The target was the 16S rRNA (guanine(966)-N(2))-methyltransferase RsmD from a Cloacimonadota bacterium.

Target sequence: MRVIGGIAKNKKLISGYDNVRPTSDRIKETLFNLLGNIKGTYFLDLFAGTGNIGIEAISRGTASVCFVEKSFNLCKTIKENLRLTCFEQKGRVFNKEVNKNLFSFFKNKCFIFDVIFADPPYEKGIVKKIFDIIDFDIVPKDGIFVLQHSVREKVNNKAIREVKIGDTLLSFYERNT

Starting minibinder sequence: QTELERLAEELIALARAAAEEAGGGDEDNEDYQFYANIAEDVSDLLWVYQNQPGASDEDYLSAQNKFKKKFEDYLASQ

The predicted pose of the binder on its target:
């Protein structure tokens, strides 16, 4: 697994040991092409796994990334990947579950995120709940939420853009969608 | 270093000292946990201020003062 674009292009990253679904290079490339210019933005990587997406964002010029991952071992892997890429000062890792308390935690500490990316475990019912969990008070008016999910997982909220890559959807939402 | 950063670092240091005095290293001690959590919360706020400047200085100071009051109220209750 490697960084595919930006200043750390081709840097190898450590894969997880907990059977974490690897993010394909195709999904990463499509995501960042559609996000466009993310330089100077604040990025939140929910269900971060090994930090693959958030570290790619740093390599492509985000100002900072917050990584949220509930597995202690995966959090250690994210920190090691930040060290291997020399991005330690641009990333902060939170060993926490993605729930309503997480967003209260961020809000109480003045966190603001221009881009929120979420890749929850497939077909566990989390996708249906994600819009009840996210508190858009920590997202500016022009902020973007991106959800990676199975084509089999229905989402009632209207995406401003949706792209199919095999059995995976990348669905994009603005603050008011 | 700004005044907001200096105040945050002072509160972190005070909270860490209180945690050590309350039971340093005893993760089950409630007073230790309270003070350690204050230090961690203010450390997160300081990181945001230094790395994600999007809120006003007034918003950061207001958040910092809430943690300071929480710390001072708990200390006074001892």
């Amino acid at each position: 697994m490697r960084v595919i674009g930006g200043i750390a292009k081709n840097k190898k990253l450590i894969s997880g040991y907990d059977n974490v679904r690897p993010t394909s290079d195709r999904i990463k490339e499509t995501l960042f092409n559609l996000l466009g210019n993310i330089k100077g933005t604040y990025f939140l990587d929910l269900f971060a796994g090994t930090g693959n997406i958030g570290i790619e964002a740093i390599s492509r010029g985000t100002a900072s990334v917050c990584f949220v991952e509930k597995s202690f071992n995966l959090c250690k892997t994210i920190k090691e990947n930040l060290r291997l890429t020399c991005f330690e000062q641009k990333g902060r890792v939170f060993n926490k579950e993605v729930n309503k308390n997480l967003f209260s935690f961020f809000k109480n500490k003045c966190f603001i995120f221009d881009v929120i990316f979420a890749d929850p475990p497939y077909e566990k019912g989390i996708v249906k709940k994600i819009f009840d969990i996210i508190d858009f008070d920590i997202v500016p008016k022009d902020g973007i939420f991106v959800l990676q999910h199975s084509v089999r997982e229905k989402v009632n909220n209207k995406a401003i853009r949706e792209v199919k890559i095999g059995d995976t959807l990348l669905s994009f939402y603005e603050r008011n969608t | 270093q700004t005044e907001l950063e200096r105040l945050a670092e002072e509160l972190i240091a005070l909270a860490r000292a209180a945690a050590e005095e309350a039971g340093g290293g005893d993760e089950d001690n409630e007073d230790y946990q309270f003070y350690a959590n204050i230090a961690e919360d203010v450390s997160d706020l300081l990181w945001v201020y230094q790395n994600q400047p999007g809120a006003s200085d007034e918003d950061y100071l207001s958040a910092q003062n809430k943690f300071k009051k929480k710390f001072e109220d708990y200390l006074a209750s001892q």

All structures and effects on binding were computed predictions, not laboratory measurements.

## Variant 1: F67M

Applied to the starting binder, F67M was predicted to be detrimental to binding. F67, in helix 3 of the binder, had rested against target K109, whereas the methionine variant could not be placed on the target with confidence. A flat, rigid ring may have supported the hydrocarbon part of the lysine better than a flexible chain could. F67 was retained.

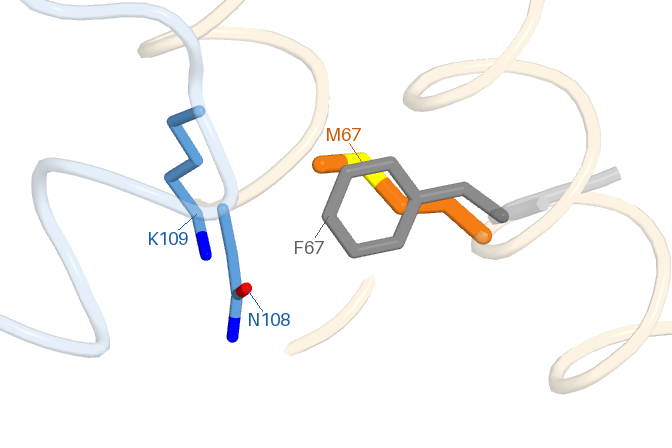
F67M beside target N108 and K109, with the old side chain in gray, the new one in orange and target residues in blue. The close-ups each come from a single predicted structure, whose polar contacts are dashed; the text goes by what most predictions agree on, which may be fewer bonds.

## Variant 2: D41W

In the prediction, the D41W variant looked like a worse binder than the running best. D41, in helix 2, had lain against target K109 and formed a salt bridge with it. With tryptophan there, no reliable binding arrangement emerged. Loss of the negative charge, the added bulk or both could have been responsible, and the change was dropped.

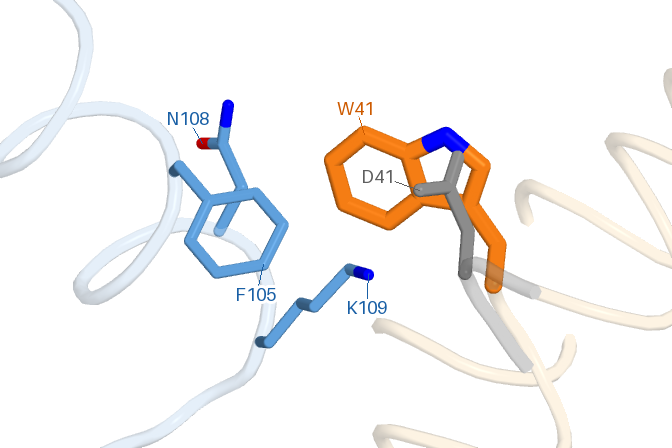
D41W with target F105, N108 and K109.

## Variant 3: D59E

With D59E applied, predicted binding to the target was maintained. This helix 3 residue only grazed target C110, whether as aspartate or glutamate. Lengthening an acidic side chain at the margin of the interface apparently mattered little, and the starting design remained the running best.

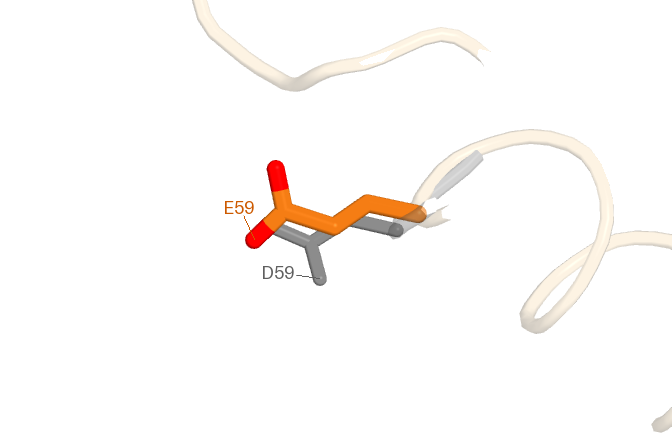
D59E, with no target residue near enough to be drawn.

## Variant 4: L45V

L45V shifted predicted binding upward. In helix 2, leucine had contacted target K109 and C110, while valine kept only the contact with K109. Binder Q52 also lost its hydrogen bond to the backbone of target I112. These losses did not explain the gain, although a shorter hydrophobic side chain may have let the helix sit more comfortably on the target. L45V was carried forward.

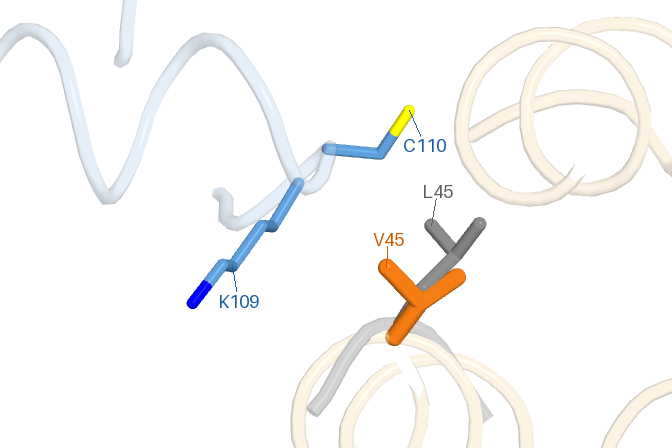
L45V with target K109 and C110.

## Variant 5: Q52N

Applied to the running best, Q52N was predicted to be neutral for binding. Q52, in the loop after helix 2, had leaned on target Y42 and hydrogen-bonded to target S64. Asparagine stayed against Y42 but bonded to the backbone of target I112 instead. Nearby, binder P53 exchanged a backbone hydrogen bond to target Y42 for packing against it. The exchanges seemed to balance, and Q52 was kept.

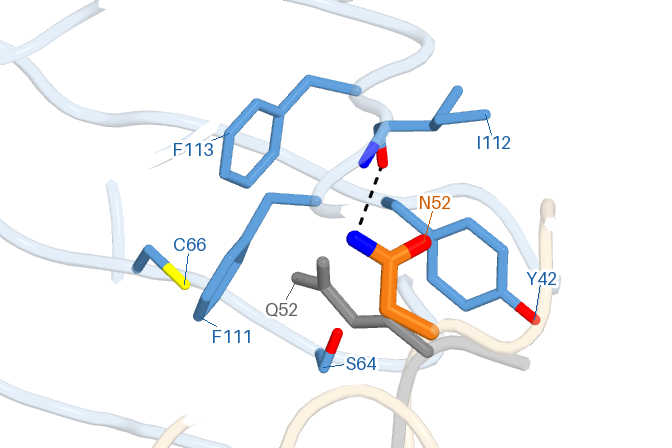
Q52N among target Y42, S64, F111 and I112.

## Variant 6: D41E

The D41E variant was modelled as a worse binder than the running best. Glutamate preserved both the packing and the salt bridge between this helix 2 position and target K109, so the contacts did not account for the decline. Taken with D41W, the result suggested that charge alone was insufficient and that the short reach of aspartate suited the site. D41 stayed.

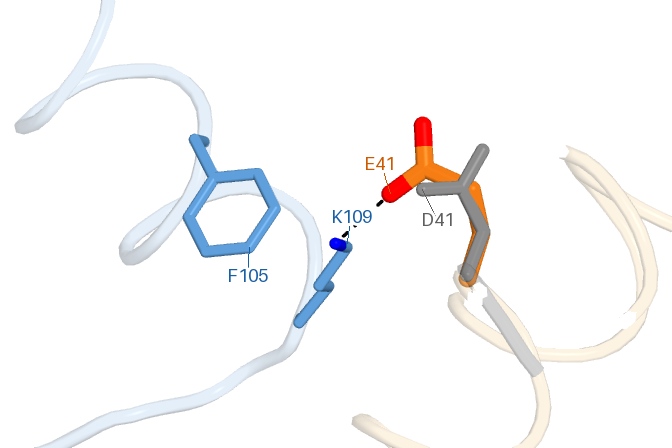
D41E with target F105 and K109.

## Variant 7: N51H+S56T

With N51H+S56T applied, binding was expected to be enhanced. At the end of helix 2, N51 had only brushed target Y42, S64 and Q89, whereas histidine formed a hydrogen bond to the backbone of Q89. Binder loop position 56 had no consistent target contact as either serine or threonine. The new hydrogen bond, perhaps enabled by the longer reach of histidine, was the more plausible cause, but neither change was tested alone. Both were carried forward.

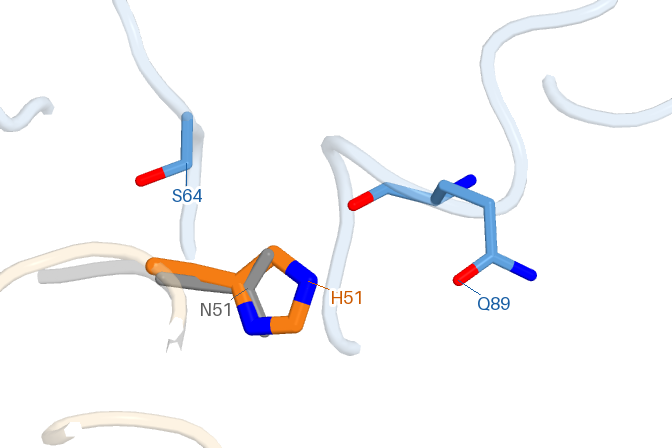
N51H with target S64 and Q89.

## Variant 8: A63V

For A63V, the predicted direction of binding was downward. A63, in helix 3, had made glancing contact with target N108 and C110, and valine added only a similarly faint contact with target K109. This offered no clear explanation. A β-branched residue favors helices less than alanine does and may also have crowded its neighbors. The change was discarded.

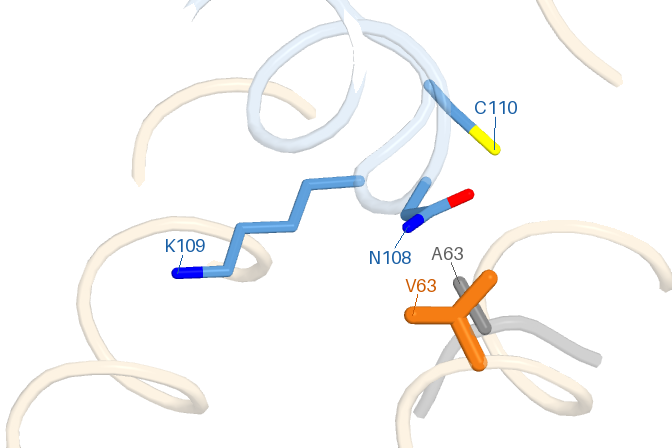
A63V near target N108, K109 and C110.

## Variant 9: V48A

Introduced into the running best, V48A was predicted to be beneficial for binding. V48, in helix 2, had sat against target C110 and F111. Alanine retained only F111, and binder P53 lost its backbone hydrogen bond to target Y42. As with L45V, the predicted improvement came without a new contact to explain it. A lone methyl group may have fitted against the aromatic ring with less crowding. V48A joined the running best.

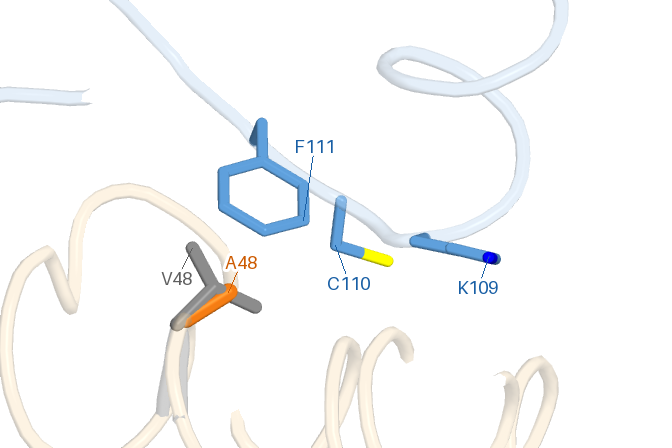
V48A with target K109, C110 and F111.

## Variant 10: Q52W

As modelled, the Q52W variant looked like a far worse binder than the running best. The loop glutamine had contacted target Y42 and F113 and hydrogen-bonded to target S64. Tryptophan spread across target Y42, S64, V65, C66, F111, I112 and F113, and bonded to the I112 backbone in place of S64. Meanwhile, binder D44 lost contact with target F111. Despite its wider footprint, the bulky ring may have disturbed the seating of helix 2. It was not adopted.

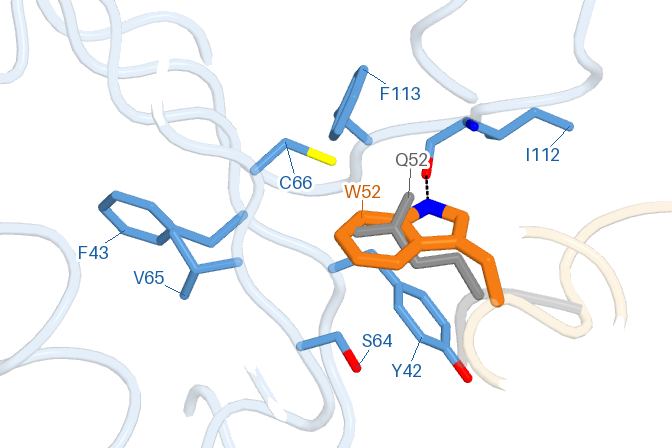
Q52W among target Y42, S64, V65, C66, I112 and F113.

## Variant 11: E30P+Q52N

With E30P+Q52N applied, computed binding was essentially unchanged. Position 30, in helix 2, made no sustained target contact before or after. Proline often disrupts helices, but may have been tolerated this far from the interface. In the loop, N52 kept target Y42, traded target F113 for F111, and bonded to the target I112 backbone rather than S64. Binder D44 again lost target F111, so that loss alone was unlikely to explain the Q52W result. Neither change was kept.

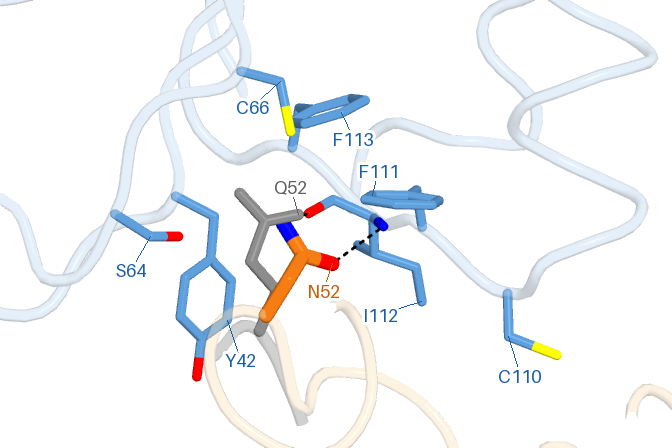
Q52N with target Y42, S64, F111, I112 and F113.

## Variant 12: Q52N+K66R

Q52N+K66R moved predicted binding in neither direction. Loop residue N52 again lay against target Y42 and F111 and bonded to the target I112 backbone, giving up glutamine's contacts with F113 and S64. In helix 3, K66 had lacked a stable target contact, whereas arginine reached the backbone of target N108 with a hydrogen bond. That bond may have been too exposed to water, or the arginine too mobile, to yield a net gain. The running best was unchanged.

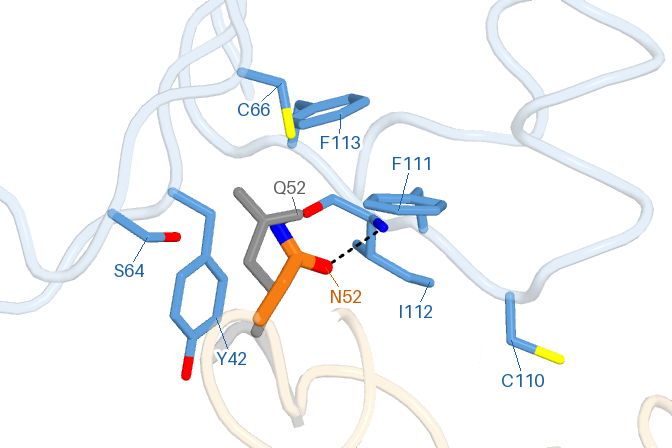
Q52N shown against target Y42, S64, F111, I112 and F113.

## Variant 13: A55K

Applied to this binder, A55K was predicted to have a neutral effect on binding. The loop alanine had skimmed target C110 and I112, and lysine made fuller contact with C110. Any benefit may have been offset by the cost of restraining a long, flexible side chain. A55 was retained.

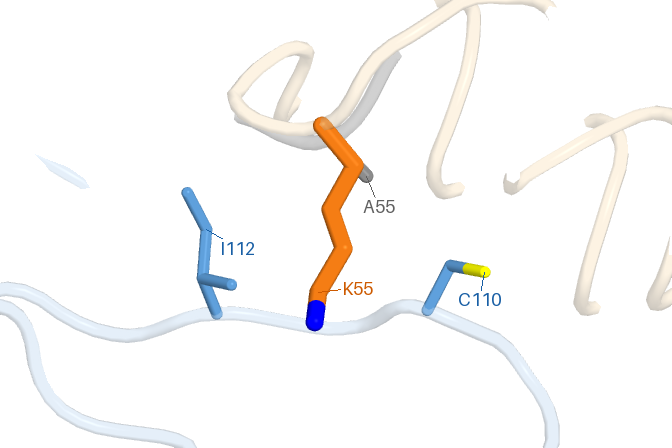
A55K with target C110 and I112.

## Variant 14: D44K+Q52I

The D44K+Q52I variant was predicted to be a far worse binder than the running best. D44, in helix 2, had formed salt bridges with target R92 and K109 and rested against K109 and F111. Loop residue Q52 had contacted target Y42 and F113 and hydrogen-bonded to S64. The variant had no dependable placement on the target. Lysine probably brought repulsion between like charges, and the isoleucine side chain could not form a hydrogen bond, but their effects could not be separated. Both changes were rejected.

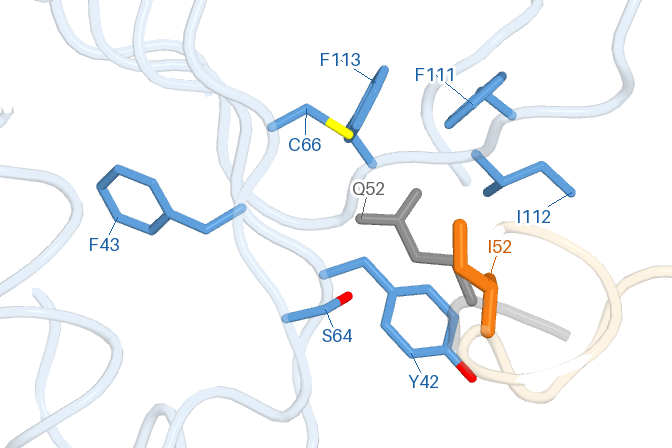
Q52I, with the variant superimposed on the earlier design's pose, near target Y42, S64, F111, I112 and F113.

## Variant 15: D28E+Q52N

With D28E+Q52N applied, binding was expected to be maintained. Binder loop position 28 had no lasting target contact with either acidic side chain. N52 once more kept target Y42 and replaced the contacts to target F113 and S64 with packing against F111 and a hydrogen bond to the I112 backbone. The two amides appeared to be roughly equivalent here, and neither change was carried forward.

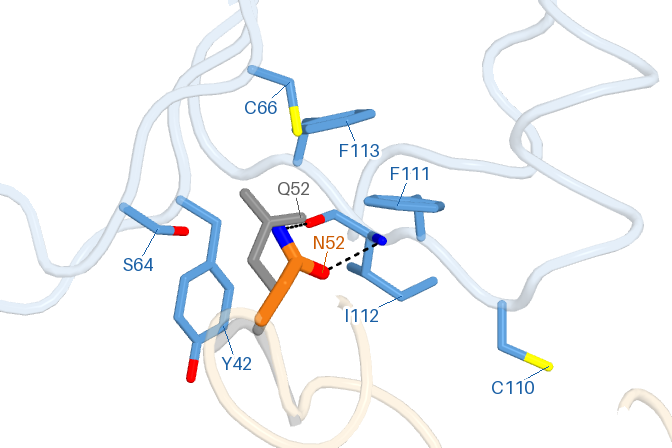
Q52N alongside target Y42, S64, F111, I112 and F113.

## Variant 16: V45A

V45A sent predicted binding sharply downward. V45, in helix 2, had pressed against target K109, and the alanine variant gave no trustworthy bound arrangement. Since valine had also outperformed leucine, the position seemed to need an intermediate size, with alanine probably too small to support the lysine's hydrocarbon chain. V45 was retained.

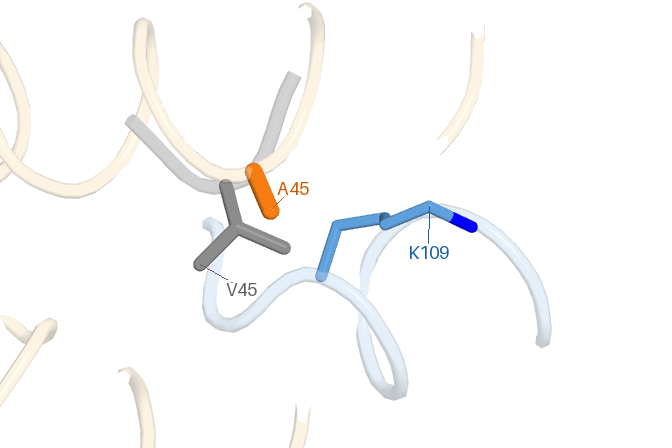
V45A with target K109.

## The final design and the target's preferences

The best design overall was variant 9, which carried L45V+V48A+N51H+S56T. It was predicted to bind far better than the starting design, and its interface was modelled with confidence.

Final sequence: QTELERLAEELIALARAAAEEAGGGDEDNEDYQFYANIAEDVSDVLWAYQHQPGATDEDYLSAQNKFKKKFEDYLASQ

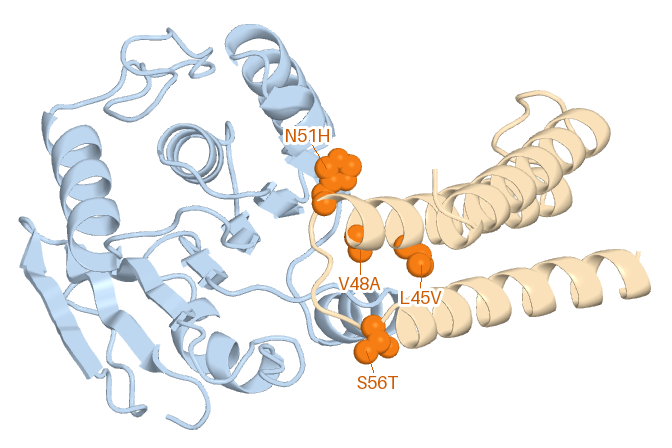
The whole final complex, with the target in pale blue, the binder in pale orange and the side chains that differ from the start as orange spheres.

Helix 2 carried most of the modelled interface, and the predictions favored acidic side chains facing the target's basic residues. Binder E40 paired with target R92, D41 with target K109, and D44 with both. Around target K109, they favored short aspartate at binder position 41, medium-sized hydrophobic valine at 45 and aromatic phenylalanine at 67. Against target F111, small alanine was preferred to valine at binder position 48. Binder W47 covered target S64, C66, G91, R92 and F111, and binder Y60 met target C110, although these positions, like E40, were never varied.

At the end of helix 2 and in the following loop, the predictions favored moderately sized side chains able to form hydrogen bonds. Binder H51, introduced together with T56, bonded to the backbone of target Q89 and, through its own backbone, to target S64. Either glutamine or asparagine served at binder position 52, which lay with P53 against target Y42.

The predictions disfavored tryptophan at binder position 41 or 52, glutamate at 41, alanine at 45, valine at 63, methionine at 67, and lysine at 44 combined with isoleucine at 52. Overall, they favored complementary charge and closely matched side-chain size over simply adding contacts.